Mutations in an antibody Fv against a Burkholderia multivorans bacteriophage protein

The Fv covers a two-part surface on its target, a bacteriophage protein from Burkholderia multivorans. One part is a stretch of strand and loop near the N-terminus; the other is a helix and the loop that follows it.

Target sequence: MPRILAIGIYRVFITAIAVRHETGEVAGYVGRMRVTTRSEGGSAIDVAYLDSIRHANGASFDSELSACDYVEQLALARYDACSPAPSACARQPEV

Starting Fv: VH: EVQLVQSGAEVKKPGESLKISCKGSGYSFSLYSVGWVRQMPGKGLEWMGYIIILVSNARYSEKFKVQVTISADKSISTAYLQWSSLKASDTAMYYCARITRLSSSTYGLDVWGQGTLVTVSS VL: DIVMTQTPLSLSVTPGQPASISCRSSQSLVDSFGNNVLHWYLQKPGQSPQLLIYEASNRFSGVPDRFSGSGSGTDFTLKISRVEAEDVGVYYCMQYLYSPVTFGQGTKVEIK

The predicted pose of the binder on its target:
Amino acid sequence: MPRILAIGIYRVFITAIAVRHETGEVAGYVGRMRVTTRSEGGSAIDVAYLDSIRHANGASFDSELSACDYVEQLALARYDACSPAPSACARQPEV
Amino acid sequence: EVQLVQSGAEVKKPGESLKISCKGSGYSFSLYSVGWVRQMPGKGLEWMGYIIILVSNARYSEKFKVQVTISADKSISTAYLQWSSLKASDTAMYYCARITRLSSSTYGLDVWGQGTLVTVSS
Amino acid sequence: DIVMTQTPLSLSVTPGQPASISCRSSQSLVDSFGNNVLHWYLQKPGQSPQLLIYEASNRFSGVPDRFSGSGSGTDFTLKISRVEAEDVGVYYCMQYLYSPVTFGQGTKVEIK
């Protein structure tokens, strides 16, 4: 179910993680993002891992789709401006 | 039908401010980015920058970074391109375009506004 | 910035004959999925640009099959198998792999 997509030279893996009440019922969703790129030798390199991604106001998302949509836009904001200089951008938040 | 409708043509003098608009309809406005493209008279297309609506983040090509401001108002489904002080060299056609993910690999400009002609002359 | 170079800059075609437009990028446009992030746009006289081809070779919705794109890496070609009167205008290649997005200079296609 992960959304896997390219942003510039990066490969971005996006998932939604259920947040549950004590009863086990879904209370909402948070986003997760893993970002990789390729080395000069062609190997995958981990660039970033972000977990528990929420709305700017701290709220969880109502659905997996809305969580993944938000994470995709966040990834675009953080990683699109970094091509072709990926290493510098991996360590600098832009939001 | 997905549409982007831009504000009307403008005739301005050097030094004046200007804010032109691009209103989206027929789609979930905040889930897409809006890009801005300049076309000087008789010239090709130039990328100016774009705004990621959902996270309110604007990006600029270096040429335009201090020249213009790109913004949006989600509540009225409208993106803006703004100058604080126009120059004669800002005379051009300005297009907005919706940026959509076309595949796992790429975004593209799938819907374009009709253009706003800006004329700056003494 | 990635430089996109189109040739020819102008092309005059007899109706019904083929046309071919070349686009070269200053760097490879291959992304992490192995796809070429190169698009083609047409601007008809007096109109806004419209998307024709995305990812080098995929026709956008509603684009006639006489339009085809090919190429890889740094060299790309747009072909029109039989040019019609409605195909006149300026054709632009555009790369979307590197920030900022950049366009080619345009190729004006006319009917002679």

All structures and effects on binding described here come from calculation, not experiment. Numbering is sequential along each chain. Antibody residues are marked VH or VL, and unmarked residues belong to the target.

In the starting model, CDR-H2 lies along the helix, CDR-L1 covers the N-terminal segment, CDR-H3 reaches both, and CDR-L3 meets the loops. Each mutant is made from the template, the best design so far, and compared with it.

1. VH p.Arg101His + VL p.Ser99Tyr underperforms badly in silico. VH Arg101, in CDR-H3, ties the two surfaces together, forming a salt bridge with Glu72 while resting against Leu5 and hydrogen bonding to the Ala6 backbone. VL Ser99, in CDR-L3, only grazes Asp80 and Ser83. The mutant cannot be placed reliably on the target. A shorter, mostly neutral histidine probably cannot do the arginine's work, though the tyrosine may also contribute.

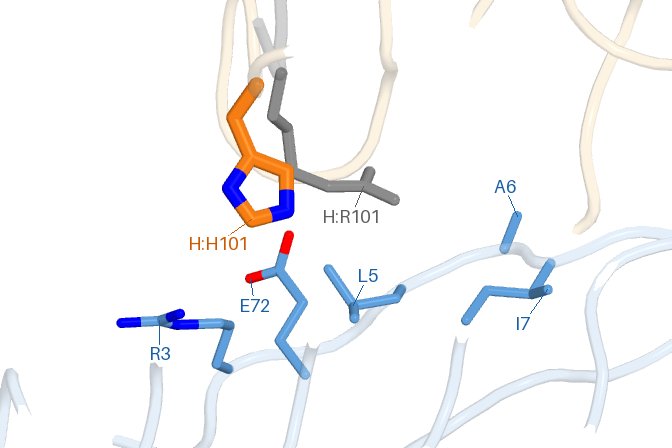
VH p.Arg101His beside target Leu5, Ala6 and Glu72, with the old side chain gray, the new one orange and the target blue. The close-ups each come from a single predicted structure, whose polar contacts are dashed; the text goes by what most predictions agree on, which may be fewer bonds.

2. Predicted binding is greatly reduced by VH p.Tyr50Trp + VL p.Ser99Glu. VH Tyr50, in CDR-H2, hydrogen bonds to Asp80, which also lies beside VL Ser99. No dependable complex emerges to inspect, but removing the hydroxyl and bringing another carboxylate toward Asp80 could each be costly.

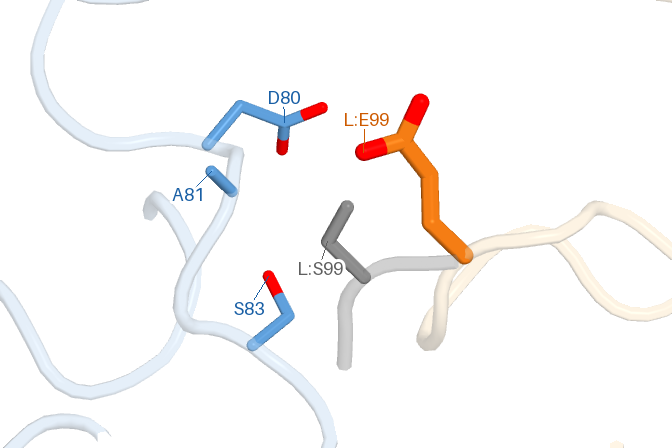
VL p.Ser99Glu with target Asp80, Ala81 and Ser83.

3. VH p.Leu54Ala + VH p.Arg101Asn is strongly disfavored by the calculation. In the template, VH Leu54 of CDR-H2 lies against Tyr70 and Gln73 on the helix. Alanine offers much less packing surface, and asparagine cannot form the salt bridge to Glu72. The mutant's binding mode is uncertain, and either loss could be responsible.

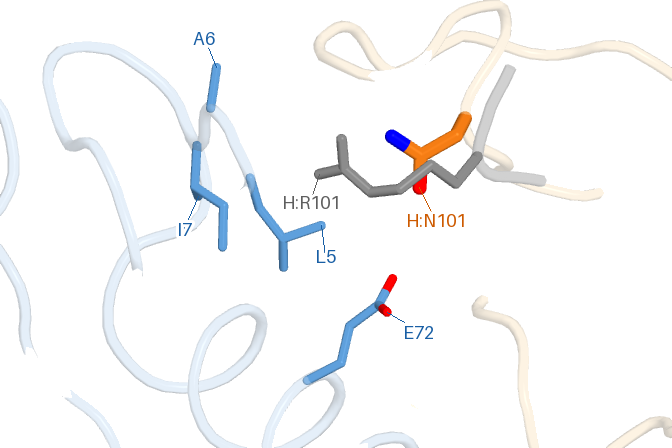
VH p.Arg101Asn with target Leu5, Ala6, Ile7 and Glu72.

4. VH p.Arg59Tyr is expected to reduce affinity sharply. This CDR-H2 arginine hydrogen bonds to the Ala77 backbone near the end of the helix and contacts Ala81. Replacing it is enough to leave the model without a convincing placement. Carbonyls at a helix C-terminus suit a flexible, positively charged donor, which tyrosine presumably cannot imitate.

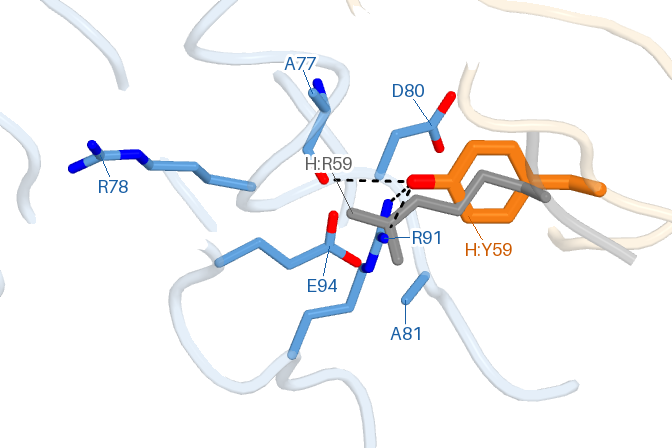
VH p.Arg59Tyr with target Ala77, Arg78, Asp80 and Ala81.

5. VL p.Asp31Asn outperforms the starting design in silico and becomes the template. This CDR-L1 position only brushes Ala6 and Gly8, both before and after. The mutation exchanges a carboxylate for an amide of similar size, but the contacts do not explain the gain.

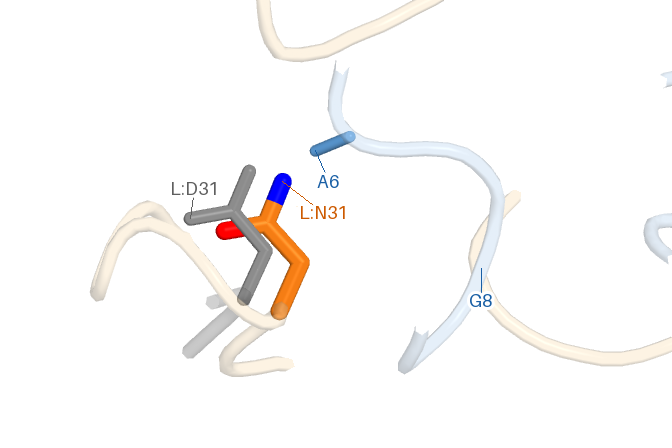
VL p.Asp31Asn with target Ala6 and Gly8.

6. With VL p.Phe33Gln, predicted binding is reduced. The CDR-L1 phenylalanine sits against Ile4, Leu5, Ala6 and Arg11, whereas glutamine keeps only Ala6. This largely nonpolar patch of strand appears to prefer a broad hydrophobic ring to a flexible amide.

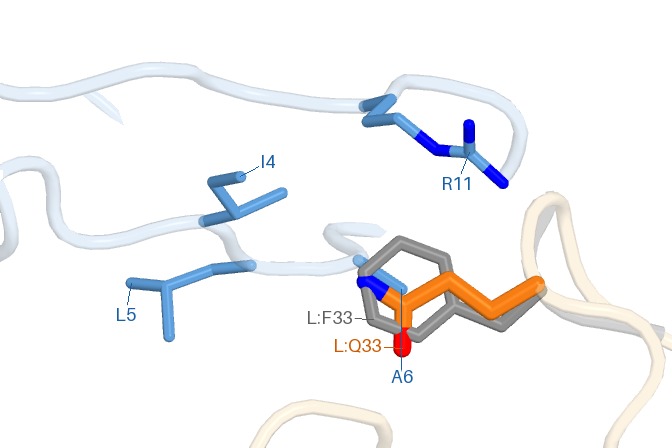
VL p.Phe33Gln with target Ile4, Leu5, Ala6 and Arg11.

7. VL p.Ser32Val leaves predicted binding essentially unchanged and is not kept. In the template, this CDR-L1 serine contacts Tyr10 and hydrogen bonds to its backbone. Valine instead meets Ala6 and Ile9, while its main chain keeps the bond to Arg11. Elsewhere, VL Tyr98 exchanges Ile9 for Pro86, and VH Val55 loses Gln73. The gains and losses seem to cancel.

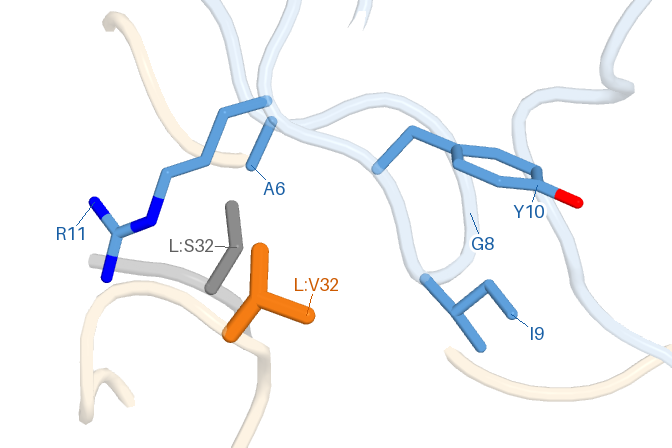
VL p.Ser32Val with target Ala6, Ile9, Tyr10 and Arg11.

8. The calculation disfavors VL p.Ser32Glu + VL p.Phe33Leu. The glutamate gains a salt bridge to Arg38 and contact with Ile9, but gives up the hydrogen bond to the Tyr10 backbone. Leucine holds Leu5, Ala6 and Arg11 without reaching Ile4. Poorer coverage of the strand would fit mutant 6, although the two mutations cannot be separated here.

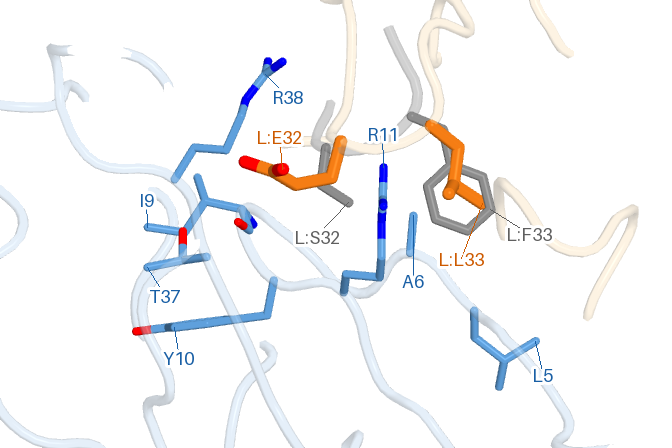
VL p.Ser32Glu + VL p.Phe33Leu with target Leu5, Ala6, Tyr10, Arg11 and Arg38.

9. VL p.Asn31Glu performs about as well as the template in silico, so the asparagine stays. The longer side chain makes fuller contact with Ala6. VH Arg101 regains its bond to the Ala6 backbone and is no longer close to the like-charged Arg3, while VL Ser32 loses its bond to Tyr10. Since glutamate is tolerated, removal of charge alone is unlikely to explain mutant 5.

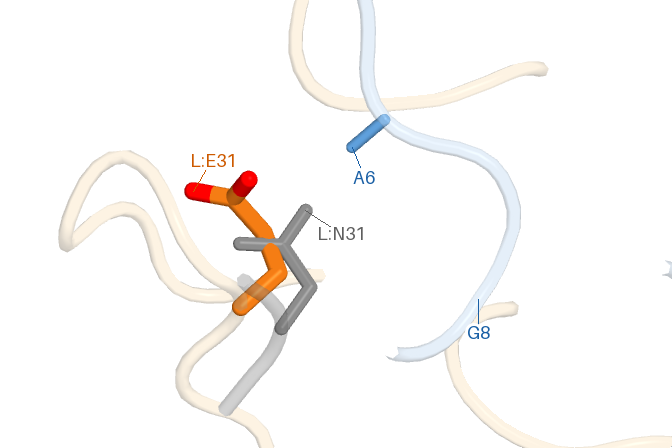
VL p.Asn31Glu with target Ala6 and Gly8.

10. VH p.Val55Tyr is expected to reduce affinity. The CDR-H2 valine contacts Tyr70 and Gln73, and tyrosine extends this to Leu74 and Ala77. However, VH Ile52 loses Gln73 and VH Asn57 loses Ala77. The large ring seems to gain its share of the helix by displacing its neighbors.

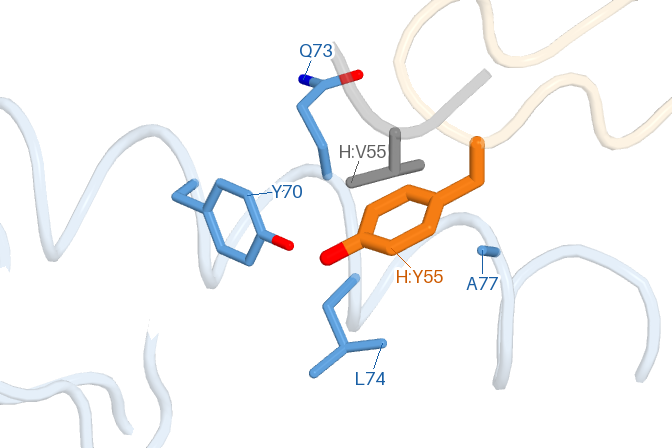
VH p.Val55Tyr with target Tyr70, Gln73, Leu74 and Ala77.

11. VH p.Ile52Met + VH p.Ser105Lys underperforms by a wide margin in silico. Methionine keeps the isoleucine's contacts with Gln73, Leu76 and Ala77, and the CDR-H3 lysine presses on Ala6, which serine only skims. Although new hydrogen bonds to Gln73 appear, VH Ser104 loses its main-chain pairing with Ala6. Disturbing that pairing may be the cost, but neither mutation is tested alone.

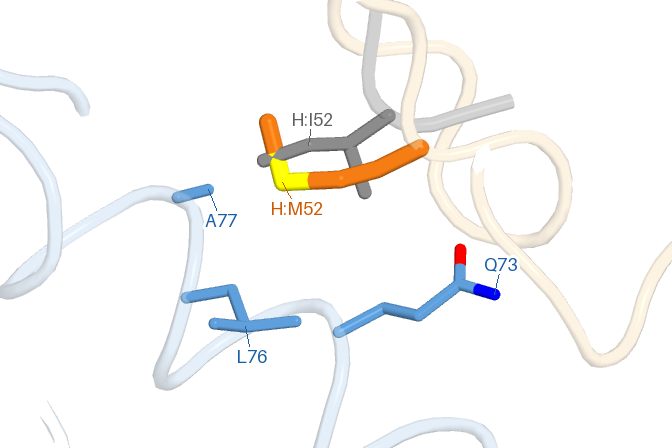
VH p.Ile52Met with target Gln73, Leu76 and Ala77.

12. For VH p.Ser104Trp + VL p.Asn31Phe, predicted binding is much reduced. The CDR-H3 tryptophan retains the main-chain bond to Ala6 and adds packing there, while the phenylalanine reaches Ile9. Yet VL Ser32 loses its hydrogen bonds to Tyr10 and Arg11, and VL Phe33 loses Ile4. The added bulk, from one ring or both, probably unseats CDR-L1.

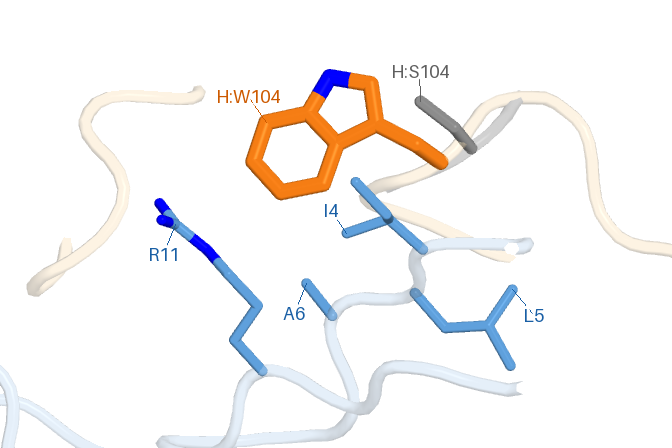
VH p.Ser104Trp with target Ile4, Leu5, Ala6 and Arg11.

13. VH p.Ser104Asn + VL p.Ser99Arg is expected to enhance affinity, and both mutations enter the template. Asparagine preserves the main-chain bond to Ala6 and adds contact with Leu5. Where VL Ser99 rests on Ala81, arginine lies against Asp80 and forms a salt bridge with it, although VL Tyr98 loses Ile9. Either mutation could supply the gain; a preference for positive charge near Asp80 would also fit mutant 2.

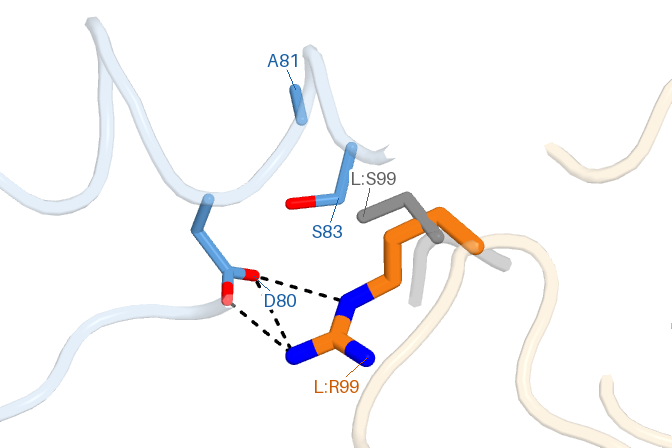
VL p.Ser99Arg with target Asp80, Ala81 and Ser83.

14. VH p.Tyr107Phe is disfavored by the calculation. The CDR-H3 ring still sits on Leu76, but without its hydroxyl it cannot hydrogen bond to Glu72. That bond appears to matter, and a new main-chain bond between VL Ser32 and Gly8 does not make up the difference.

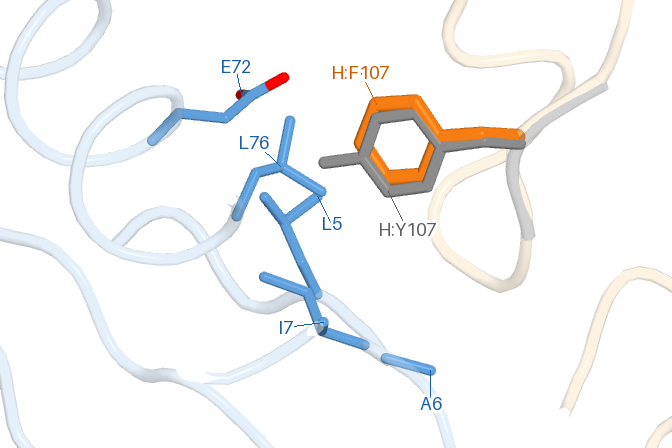
VH p.Tyr107Phe with target Glu72 and Leu76.

15. Predicted binding is improved by VH p.Tyr32His + VL p.Ser32Val, and both are kept. VH Tyr32, in CDR-H1, has no consistent target contact, and histidine only just reaches Gln73. The valine gives up Tyr10, retains Ile9 and the bond to Arg11, and adds packing against Ala6 and Arg11. VL Leu97 loses Gly8, and VL Arg99 loses its packing against Asp80 but keeps the salt bridge. Valine alone is neutral in mutant 7, which might implicate the histidine, but the template has since changed and the contacts offer no clear explanation.

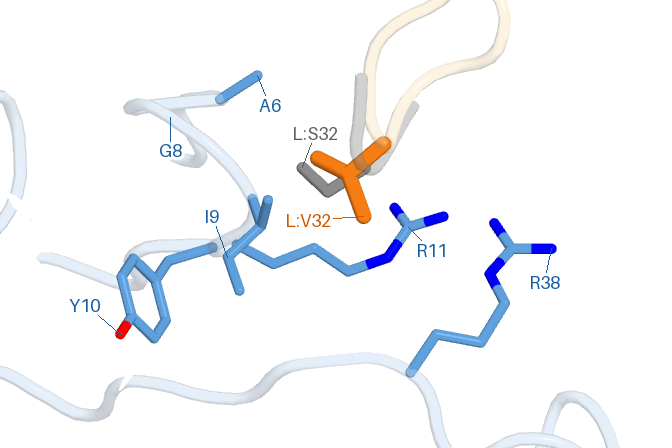
VL p.Ser32Val with target Ala6, Ile9, Tyr10 and Arg11.

Mutant 15 is the best design overall, carrying VH p.Tyr32His + VH p.Ser104Asn + VL p.Asp31Asn + VL p.Ser32Val + VL p.Ser99Arg. It far outperforms the starting Fv in silico, and its interface is modelled with confidence.

Final Fv: VH: EVQLVQSGAEVKKPGESLKISCKGSGYSFSLHSVGWVRQMPGKGLEWMGYIIILVSNARYSEKFKVQVTISADKSISTAYLQWSSLKASDTAMYYCARITRLSNSTYGLDVWGQGTLVTVSS VL: DIVMTQTPLSLSVTPGQPASISCRSSQSLVNVFGNNVLHWYLQKPGQSPQLLIYEASNRFSGVPDRFSGSGSGTDFTLKISRVEAEDVGVYYCMQYLYRPVTFGQGTKVEIK

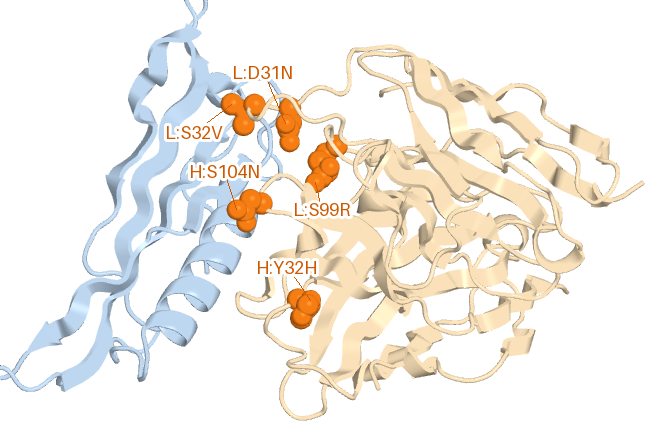
The final complex, with the target pale blue, the Fv pale orange and side chains that differ from the start as orange spheres.

Against this target, the predictions favor giving Glu72 and Asp80 each an arginine and a tyrosine hydroxyl: VH Arg101 and VH Tyr107 for the first, VL Arg99 and VH Tyr50 for the second. Along the helix, they favor the aliphatic VH Ile52, VH Leu54 and VH Val55, with VH Arg59 bonding to the backbone near its end. The N-terminal segment is best served by the aromatic VL Phe33 and a modest polar residue at VH position 104 whose main chain pairs with Ala6. Serine or valine suits VL position 32, and asparagine or glutamate suits VL position 31.

The calculations disfavor removing the interface arginines or tyrosine hydroxyls, or replacing VL Phe33 with something smaller or polar. They also disfavor tyrosine at VH position 55, and large rings introduced together at VH position 104 and VL position 31. In these models, extra contacts from a bulky side chain do not repay the loss of those its neighbors already make.